# Minibinder substitutions against a nuclear transport factor 2 family protein

The target is a nuclear transport factor 2 family protein from Bacteroidota, possibly a single domain of it.

Target sequence: MYNYLVKKLIKKSFGLVNERRFKELLESAVPNVRHSFAGDHSLGGTRNDRGAFQAWLERLSRVMPKLFIKVNHIVVRGWPGNTLAIVRWTATAILENGDPYLNKGTHFITLKWGKVTEIDVYEDTLAVYNGLEKQFKSGIEEAKAPQIIS

Starting binder: SEVDRRLLALILRFLKEEMGEEAAREFVRRMIEDAEQSPDVSLREQGEFLVILFGEMGNDEAERELREFLRNN

Folding the sequences together gives this model.
Amino acid sequence: MYNYLVKKLIKKSFGLVNERRFKELLESAVPNVRHSFAGDHSLGGTRNDRGAFQAWLERLSRVMPKLFIKVNHIVVRGWPGNTLAIVRWTATAILENGDPYLNKGTHFITLKWGKVTEIDVYEDTLAVYNGLEKQFKSGIEEAKAPQIIS
Amino acid sequence: SEVDRRLLALILRFLKEEMGEEAAREFVRRMIEDAEQSPDVSLREQGEFLVILFGEMGNDEAERELREFLRNN
């Protein structure tokens, strides 16, 4: 029952990302939410506040404007006061040069009473690096911008 | 606070029905502990989440009464 509710909330959250409804998504995060995205590239690094996390999401939508994330599997452990959700996903996009972009990864999400406190993303770092390289060569300068860190 | 005490009493009443008295009291004790550790998970925030959980569990009375309490206080 509880685990089913958590899975529904997480699916809704990824839906909000796909719809670029970031303000709504961030209502479910604590002010000092920690978000880490693996790899040494413009989407990498760690943010430690809701504002920086929103800026990261907005960058994501600018550097990968046709990105779509499909949630394939969710495992939930814990109780309302301390919940771990592990999400397996695939991501697709069409890059500016017409090439397909394919990625996959895992989110480790910590929740407390329905609020996200930590997110650790482990994705195919080579895929995202190569995709950002192509976007940069296509004129999206932000694809090689410094990481958003806080 | 008086509102917090009334909120906890309401939640405890419905949790007793769902999980029995001992488990319900432990659950509420942990709620208080979490609220003391962080303002981002205040008893109000926890209560708002419990409205959703009671609804998902099919406890319409608990969902309705807790929602009304939070709206009015």
């Amino acid at each position: 029952m509880y685990n089913y509710l958590v899975k529904k909330l997480i699916k809704k959250s990824f839906g909000l990302v796909n719809e670029r409804r970031f303000k709504e998504l961030l209502e479910s995060a604590v002010p000092n939410v920690r978000h880490s995205f693996a790899g040494d590239h413009s989407l990498g690094g760690t943010r430690n506040d809701r504002g920086a996390f929103q800026a990261w999401l907005e960058r994501l939508s600018r550097v990968m404007p046709k990105l779509f994330i499909k949630v394939n599997h969710i495992v939930v452990r814990g109780w309302p006061g301390n919940t771990l959700a592990i999400v397996r996903w695939t991501a697709t996009a069409i890059l500016e040069n017409g090439d397909p972009y394919l990625n996959k990864g895992t989110h480790f999400i910590t929740l407390k009473w329905g609020k996200v406190t930590e997110i650790d993303v482990y994705e195919d770092t080579l895929a995202v690096y190569n995709g950002l390289e192509k976007q940069f060569k296509s004129g999206i300068e932000e694809a090689k911008a410094p990481q958003i860190i806080s | 606070s008086e509102v917090d005490r009334r909120l906890l009493a309401l939640i405890l009443r419905f949790l007793k029905e769902e999980m029995g008295e001992e488990a319900a009291r432990e659950f509420v004790r942990r709620m208080i502990e979490d609220a003391e550790q962080s303002p981002d998970v205040s008893l109000r925030e926890q209560g708002e989440f419990l409205v959703i959980l009671f609804g998902e569990m099919g406890n319409d009375e608990a969902e309705r009464e807790l929602r009304e309490f939070l709206r009015n206080n």

All structures and binding effects described here are predicted by computation, and none is measured in a laboratory.

## Binder helices 2 and 3

The first mutant is F49I+L50M, in binder helix 3. Phe49 nestles among the target's Tyr2, Leu5, Pro80, Trp113 and Gly114, and Leu50 touches Trp113. The pair is predicted to diminish binding sharply, so the starting design remains the current lead. No reliable bound structure emerges. A branched isoleucine may fill the site less well than a flat ring, though this mutant cannot separate the substitutions.

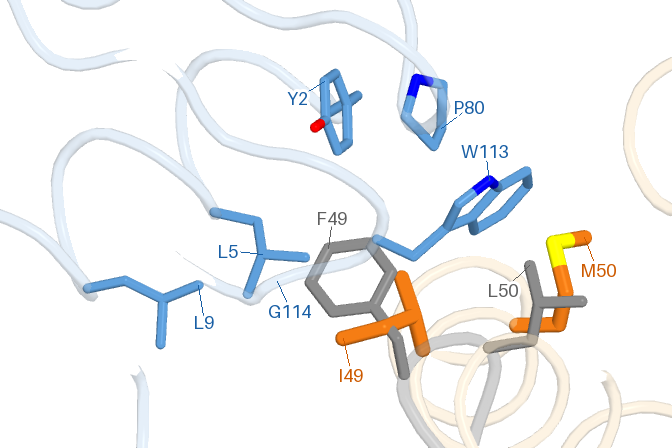
F49I+L50M near target Tyr2, Leu5, Pro80 and Trp113, with old side chains in gray, new ones in orange and target residues in blue. Each close-up shows one of several predicted models, with close polar atoms joined by dashes; the discussion ignores those that don't recur across predictions.

F27A+D34S alters helix 2, where Phe27 rests against target Trp79, Pro80 and Trp113, and Asp34 hydrogen-bonds to Trp113. This mutant is predicted to diminish binding and is set aside. Ser34 keeps the hydrogen bond, but Ala27 makes no lasting contact and the binder's Phe49 loses Pro80. Removal of the ring is the likelier cause.

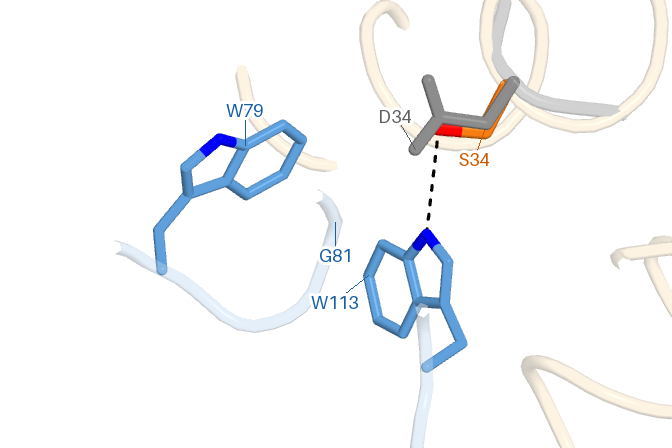
D34S with target Trp79, Gly81 and Trp113.

In L53K+M57Y, both substitutions fall in helix 3. Leu53 contacts target Tyr2 and Leu5, and Met57 contacts target Met1. Together they are predicted to diminish binding greatly and are dropped. The binder's placement becomes uncertain. A charged lysine may suit this nonpolar surface poorly, or the tyrosine may be too bulky.

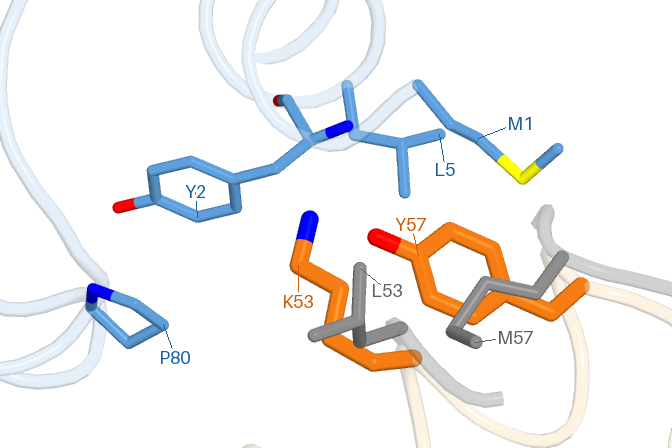
L53K+M57Y with target Met1, Tyr2, Leu5 and Pro80.

E56I replaces a helix 3 glutamate that touches target Tyr4 and forms a salt bridge with target Lys8. It is predicted to diminish binding, and Glu56 stays. Ile56 reaches the target's Met1 and Leu5, but these nonpolar contacts apparently do not repay the lost charge pair.

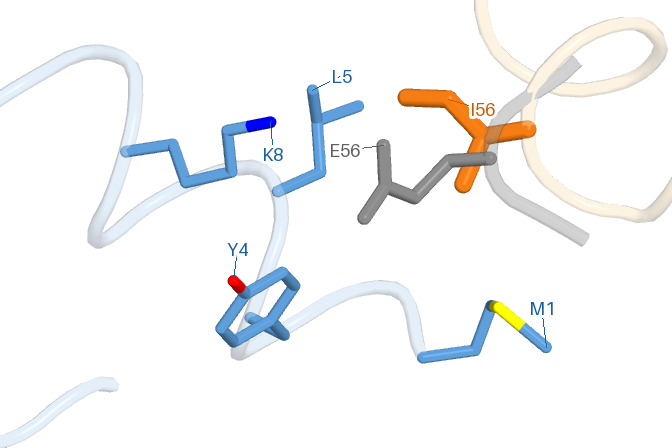
E56I with target Met1, Tyr4, Leu5 and Lys8.

R30W+E56R changes Glu56, the partner of target Lys8, along with helix 2's Arg30, which lies against target Trp79. The mutant is predicted to diminish binding severely and is not kept. Trp30 still meets Trp79, while Arg56 brings a positive charge close to Lys8. Repulsion plausibly contributes, although the tryptophan may also be costly. New links from binder Asp34 to target Lys112 and from binder Asp40 to target Asn32 do not compensate.

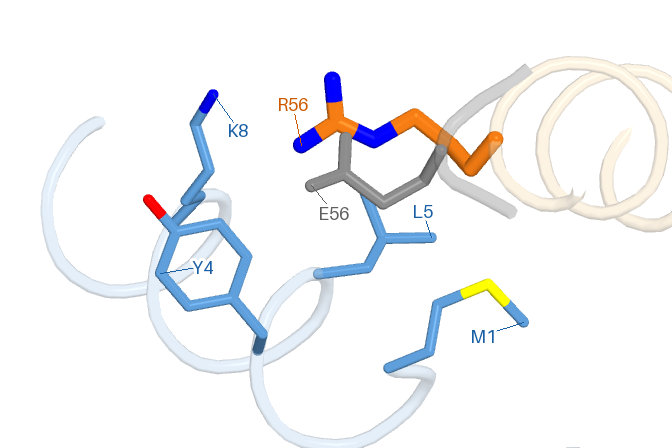
E56R with target Met1, Tyr4, Leu5 and Lys8.

F27M+E56Q exchanges both the ring beside target Trp79, Pro80 and Trp113 and the acid paired with target Lys8. The combination is predicted to diminish binding by a wide margin and is discarded. Met27 has no persistent contact, and neutral Gln56 touches target Leu5 without a salt bridge. Either loss could matter.

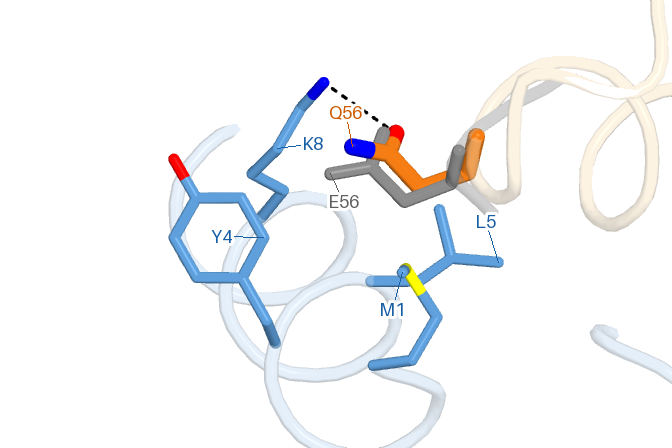
E56Q with target Met1, Tyr4, Leu5 and Lys8.

Q46R+E56D pairs another replacement of Glu56 with one at Gln46, a helix 3 residue touching target Trp113. Binding is predicted to stay about the same, and the current lead is retained. Arg46 still contacts Trp113, though binder Val41 loses target Lys112. Asp56 touches target Leu5 and preserves the salt bridge to Lys8, suggesting that charge matters more than length here.

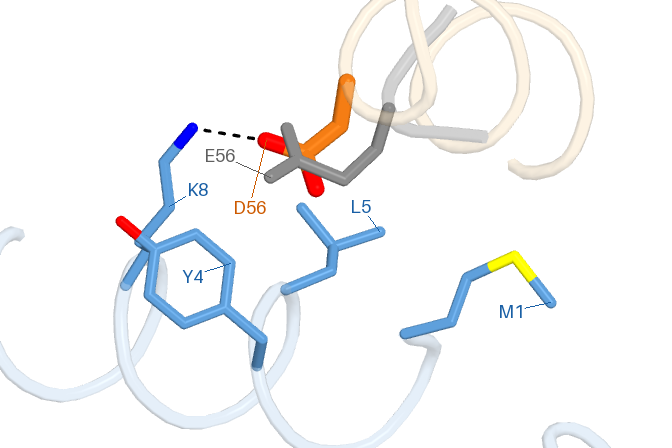
E56D with target Met1, Tyr4, Leu5 and Lys8.

## The binder loop and its flanking helices

D40G lies in the loop between helices 2 and 3, where Asp40 leans on target Val30 and Pro31. It is predicted to diminish binding and is not adopted. Gly40 only grazes those residues and target Lys115. Removing the side chain probably costs contact surface and may make the loop more flexible.

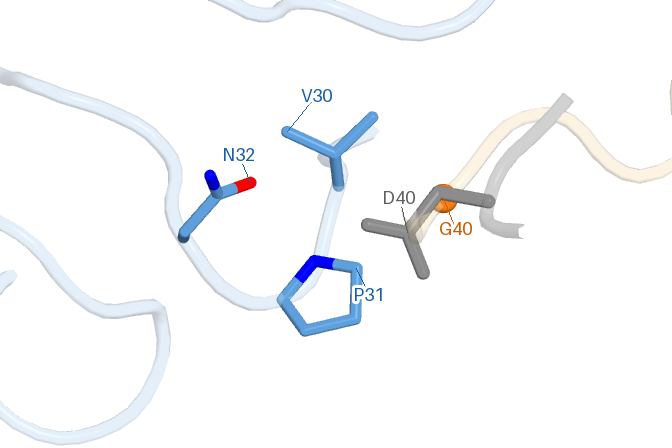
D40G with target Val30, Pro31 and Asn32.

D34H+F49L replaces Asp34, hydrogen-bonded to target Trp113, and Phe49, which spans the target's Tyr2, Leu5, Pro80, Trp113 and Gly114. The mutant is predicted to diminish binding drastically and is dropped. Its bound arrangement cannot be modelled with confidence. As with isoleucine, an aliphatic residue may be a poor stand-in for Phe49, but the histidine could share responsibility.

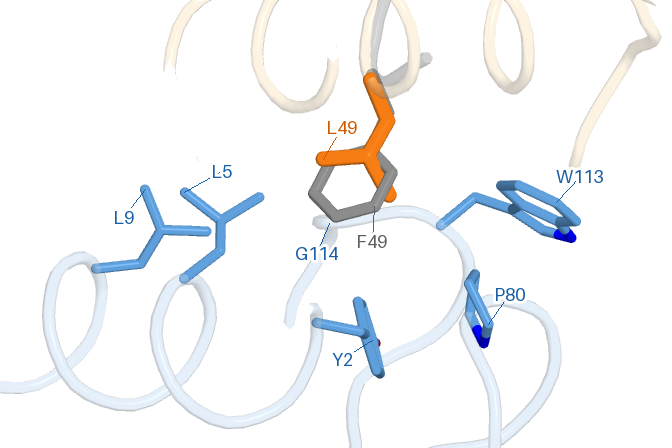
F49L with target Tyr2, Leu5, Pro80 and Trp113.

F27Y+E56Y puts tyrosines in place of the phenylalanine beside target Trp79, Pro80 and Trp113 and the glutamate facing Tyr4 and Lys8. This is predicted to diminish binding, so neither is kept. Tyr27 retains the old contacts, and Tyr56 spreads across target Met1, Tyr4, Leu5 and Lys8. However, the salt bridge is gone and binder Phe49 loses Leu5. Broader contact seems not to replace the charge pair, although an effect of Tyr27 cannot be excluded.

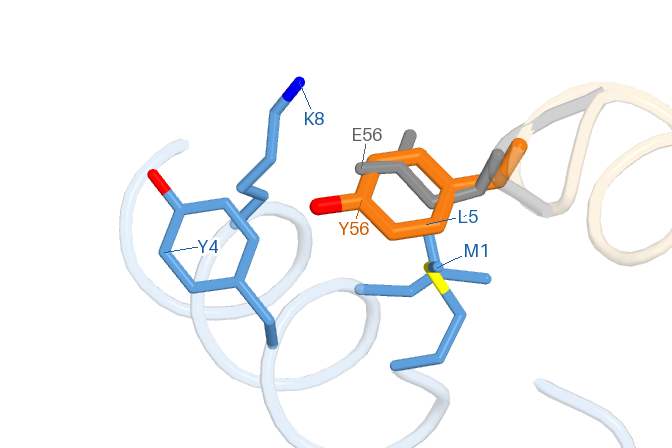
E56Y with target Met1, Tyr4, Leu5 and Lys8.

## Around target Trp113

L50F+L53M changes the helix 3 leucines that contact target Trp113 (Leu50) and target Tyr2 and Leu5 (Leu53). The pair is predicted to diminish binding and is set aside. Phe50 still meets Trp113, while Met53 keeps Leu5 but loses Tyr2. Either that loss or the rigid bulk of Phe50 might be responsible.

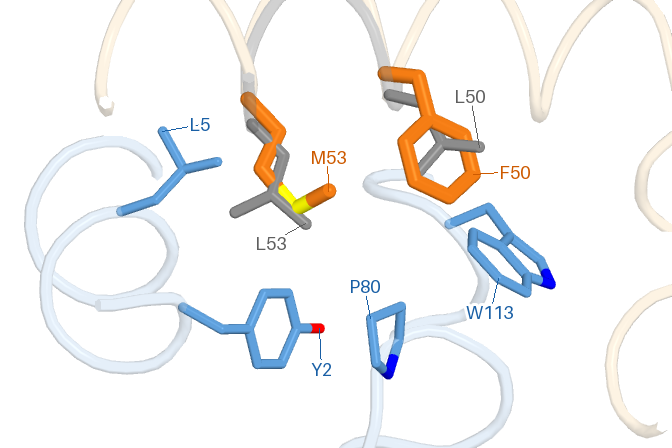
L50F+L53M with target Tyr2, Leu5, Pro80 and Trp113.

L50M alone replaces the leucine next to target Trp113. It is predicted to boost binding, and this mutant becomes the current lead. Met50 merely brushes Trp113, binder Val41 gains target Lys115, and binder Leu53 loses target Leu5. These contacts do not readily explain the gain. The result does suggest that F49I drives the decline in the first mutant.

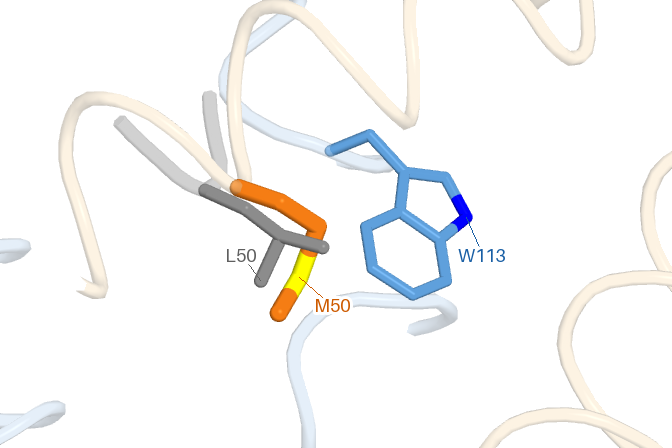
L50M with target Trp113.

D34S+S38N is built on the Met50 design. Asp34 hydrogen-bonds to target Trp113, and the loop residue Ser38 scarcely reaches target Lys112. The pair is predicted to boost binding, and both substitutions join the current lead. Ser34 keeps the hydrogen bond and also sits against Trp113. Asn38 contacts and hydrogen-bonds to Lys112, although binder Val41 loses that lysine. A closer fit at 34 and a longer polar reach at 38 may both help, but their shares are unknown.

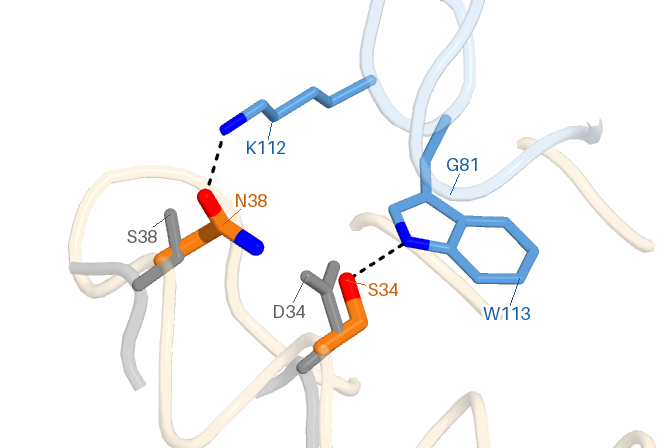
D34S+S38N with target Gly81, Lys112 and Trp113.

## The patch formed by target Trp79, Pro80 and Trp113

F49E substitutes an acid for the helix 3 ring that bridges this patch and the target helix bearing Tyr2 and Leu5. It is predicted to diminish binding steeply, and Phe49 stays. No dependable complex is obtained. Burying a charge among nonpolar groups is probably costly, and the poor results of the isoleucine and leucine mutants suggest that the ring's shape matters too.

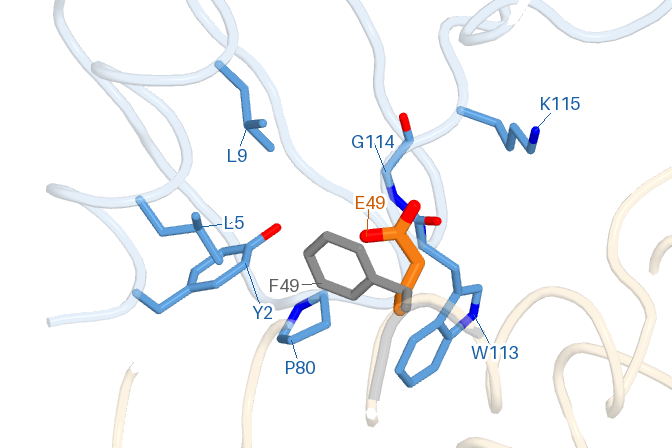
F49E, laid onto the earlier design's pose, with target Tyr2, Leu5, Pro80 and Trp113.

F27M, on its own, replaces the helix 2 ring touching target Trp79, Pro80 and Trp113. The substitution is predicted to diminish binding greatly and is not carried forward. Met27 holds only Trp79, and a new contact between binder Glu45 and target Lys115 does not make up the difference. A flexible nonpolar chain apparently cannot cover the patch as a ring does. This could also account for much of the decline with F27M+E56Q.

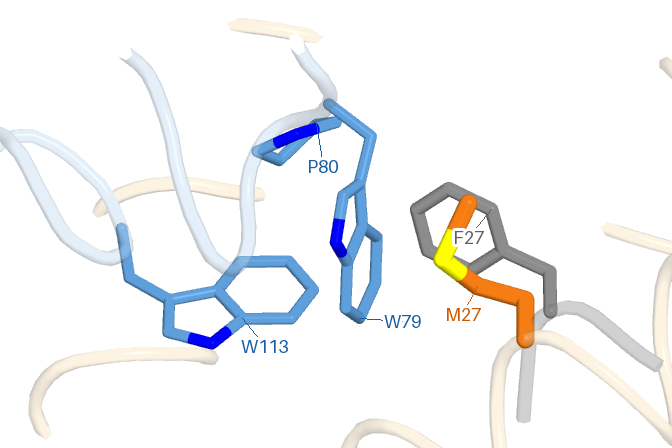
F27M with target Trp79, Pro80 and Trp113.

F27E places an acid at the same position, where Phe27 meets both target tryptophans and Pro80. It is predicted to diminish binding severely, and the current lead stands. The model gives no trustworthy placement for the binder. Glutamate lacks the flat surface and probably pays a penalty for shedding water against this nonpolar patch.

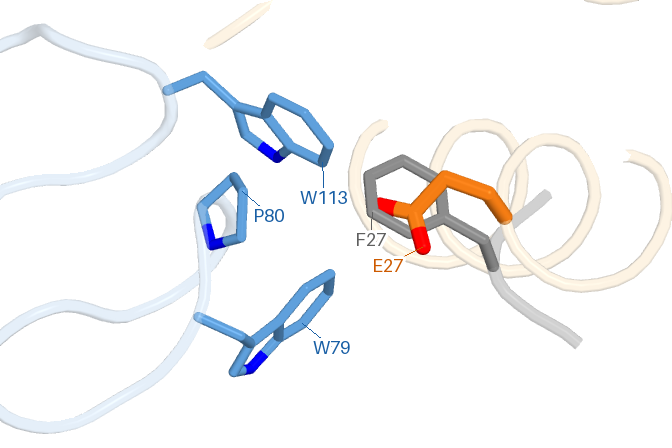
F27E with target Trp79, Pro80 and Trp113.

R30Y exchanges the helix 2 arginine that lies along target Trp79. This mutant is predicted to diminish binding sharply, so Arg30 is retained. Tyr30 still touches Trp79, leaving the result unexplained by contacts alone. Arginine may offer a cation–π attraction to the indole ring that a neutral aromatic cannot, which would also fit the earlier mutant containing R30W.

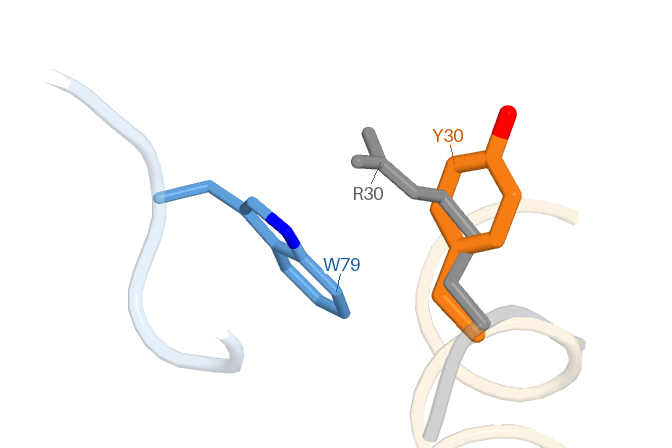
R30Y with target Trp79.

M31F+Q46V changes residues in helices 2 and 3 that each contact target Trp113. The combination is predicted to diminish binding by a large amount and is discarded. Both new side chains still reach Trp113, and binder Glu45 gains target Lys115, but binder Ser34 loses its hydrogen bond and other contact with Trp113. The bulkier Phe31 or the branched Val46 may disturb the fit around the tryptophan.

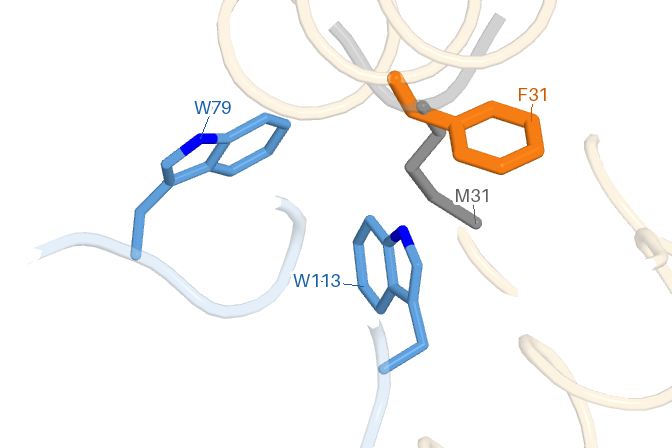
M31F with target Trp79 and Trp113.

## Binder loop positions 40 and 41

D40Q+V41I alters neighboring loop residues. In the current lead, Asp40 touches target Val30 and hydrogen-bonds to Asn32, while Val41 contacts target Trp113. The pair is predicted to boost binding and becomes the current lead. Gln40 keeps Val30 but gives up the hydrogen bond, and Ile41 reaches Val30, Lys112 and Trp113. The larger isoleucine plausibly fills this space better, though neither substitution is tested alone.

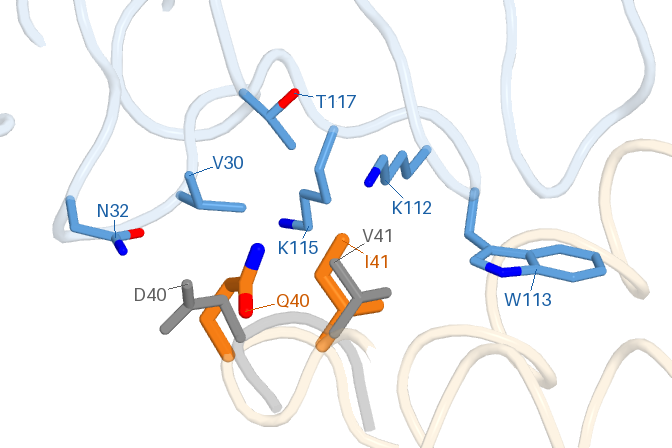
D40Q+V41I with target Val30, Asn32, Lys112 and Trp113.

## The resulting interface

The best design overall carries D34S+S38N+D40Q+V41I+L50M. It is predicted to bind far better than the starting design, and its interface is modelled with confidence.

Final binder: SEVDRRLLALILRFLKEEMGEEAAREFVRRMIESAEQNPQISLREQGEFMVILFGEMGNDEAERELREFLRNN

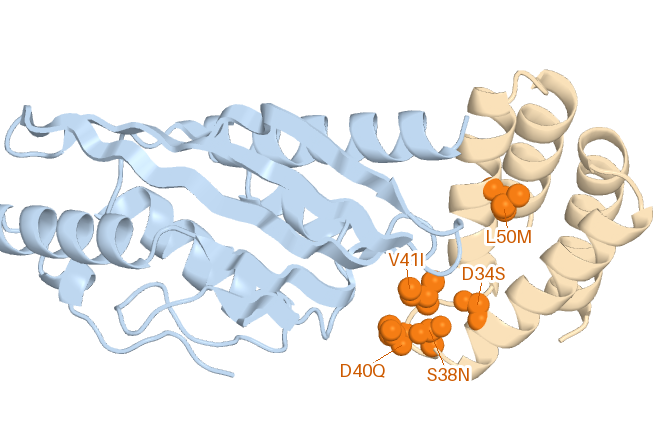
The whole final complex, with the target in pale blue, the binder in pale orange and the side chains that differ from the start as orange spheres.

The predictions favor a binder that surrounds target Trp113 and covers the adjoining nonpolar surface with aromatic rings. Binder Phe27 serves target Trp79, Pro80 and Trp113, while Phe49 extends the interface to Tyr2 and Leu5, which Ile52 also touches. Every mutant replacing either ring is predicted to lose affinity. Arg30 is preferred over aromatic residues beside target Trp79, and an acid at 56, glutamate or apparently aspartate, pairs with target Lys8.

Around target Trp113, the models favor keeping Met31 and a long polar residue at 46, with methionine at 50 despite its minimal direct contact. The remaining gains come from pairs: small, hydrogen-bonding Ser34 with Asn38 reaching target Lys112, and Gln40 with the larger nonpolar Ile41 beside target Val30.

The predictions argue against acids or aliphatic chains at 27 and 49, glycine at 40 and loss of the negative charge at 56. Mutants that add aromatic bulk at 31, 50 or 57, or lysine at 53, also fare poorly, although those substitutions appear only in combinations.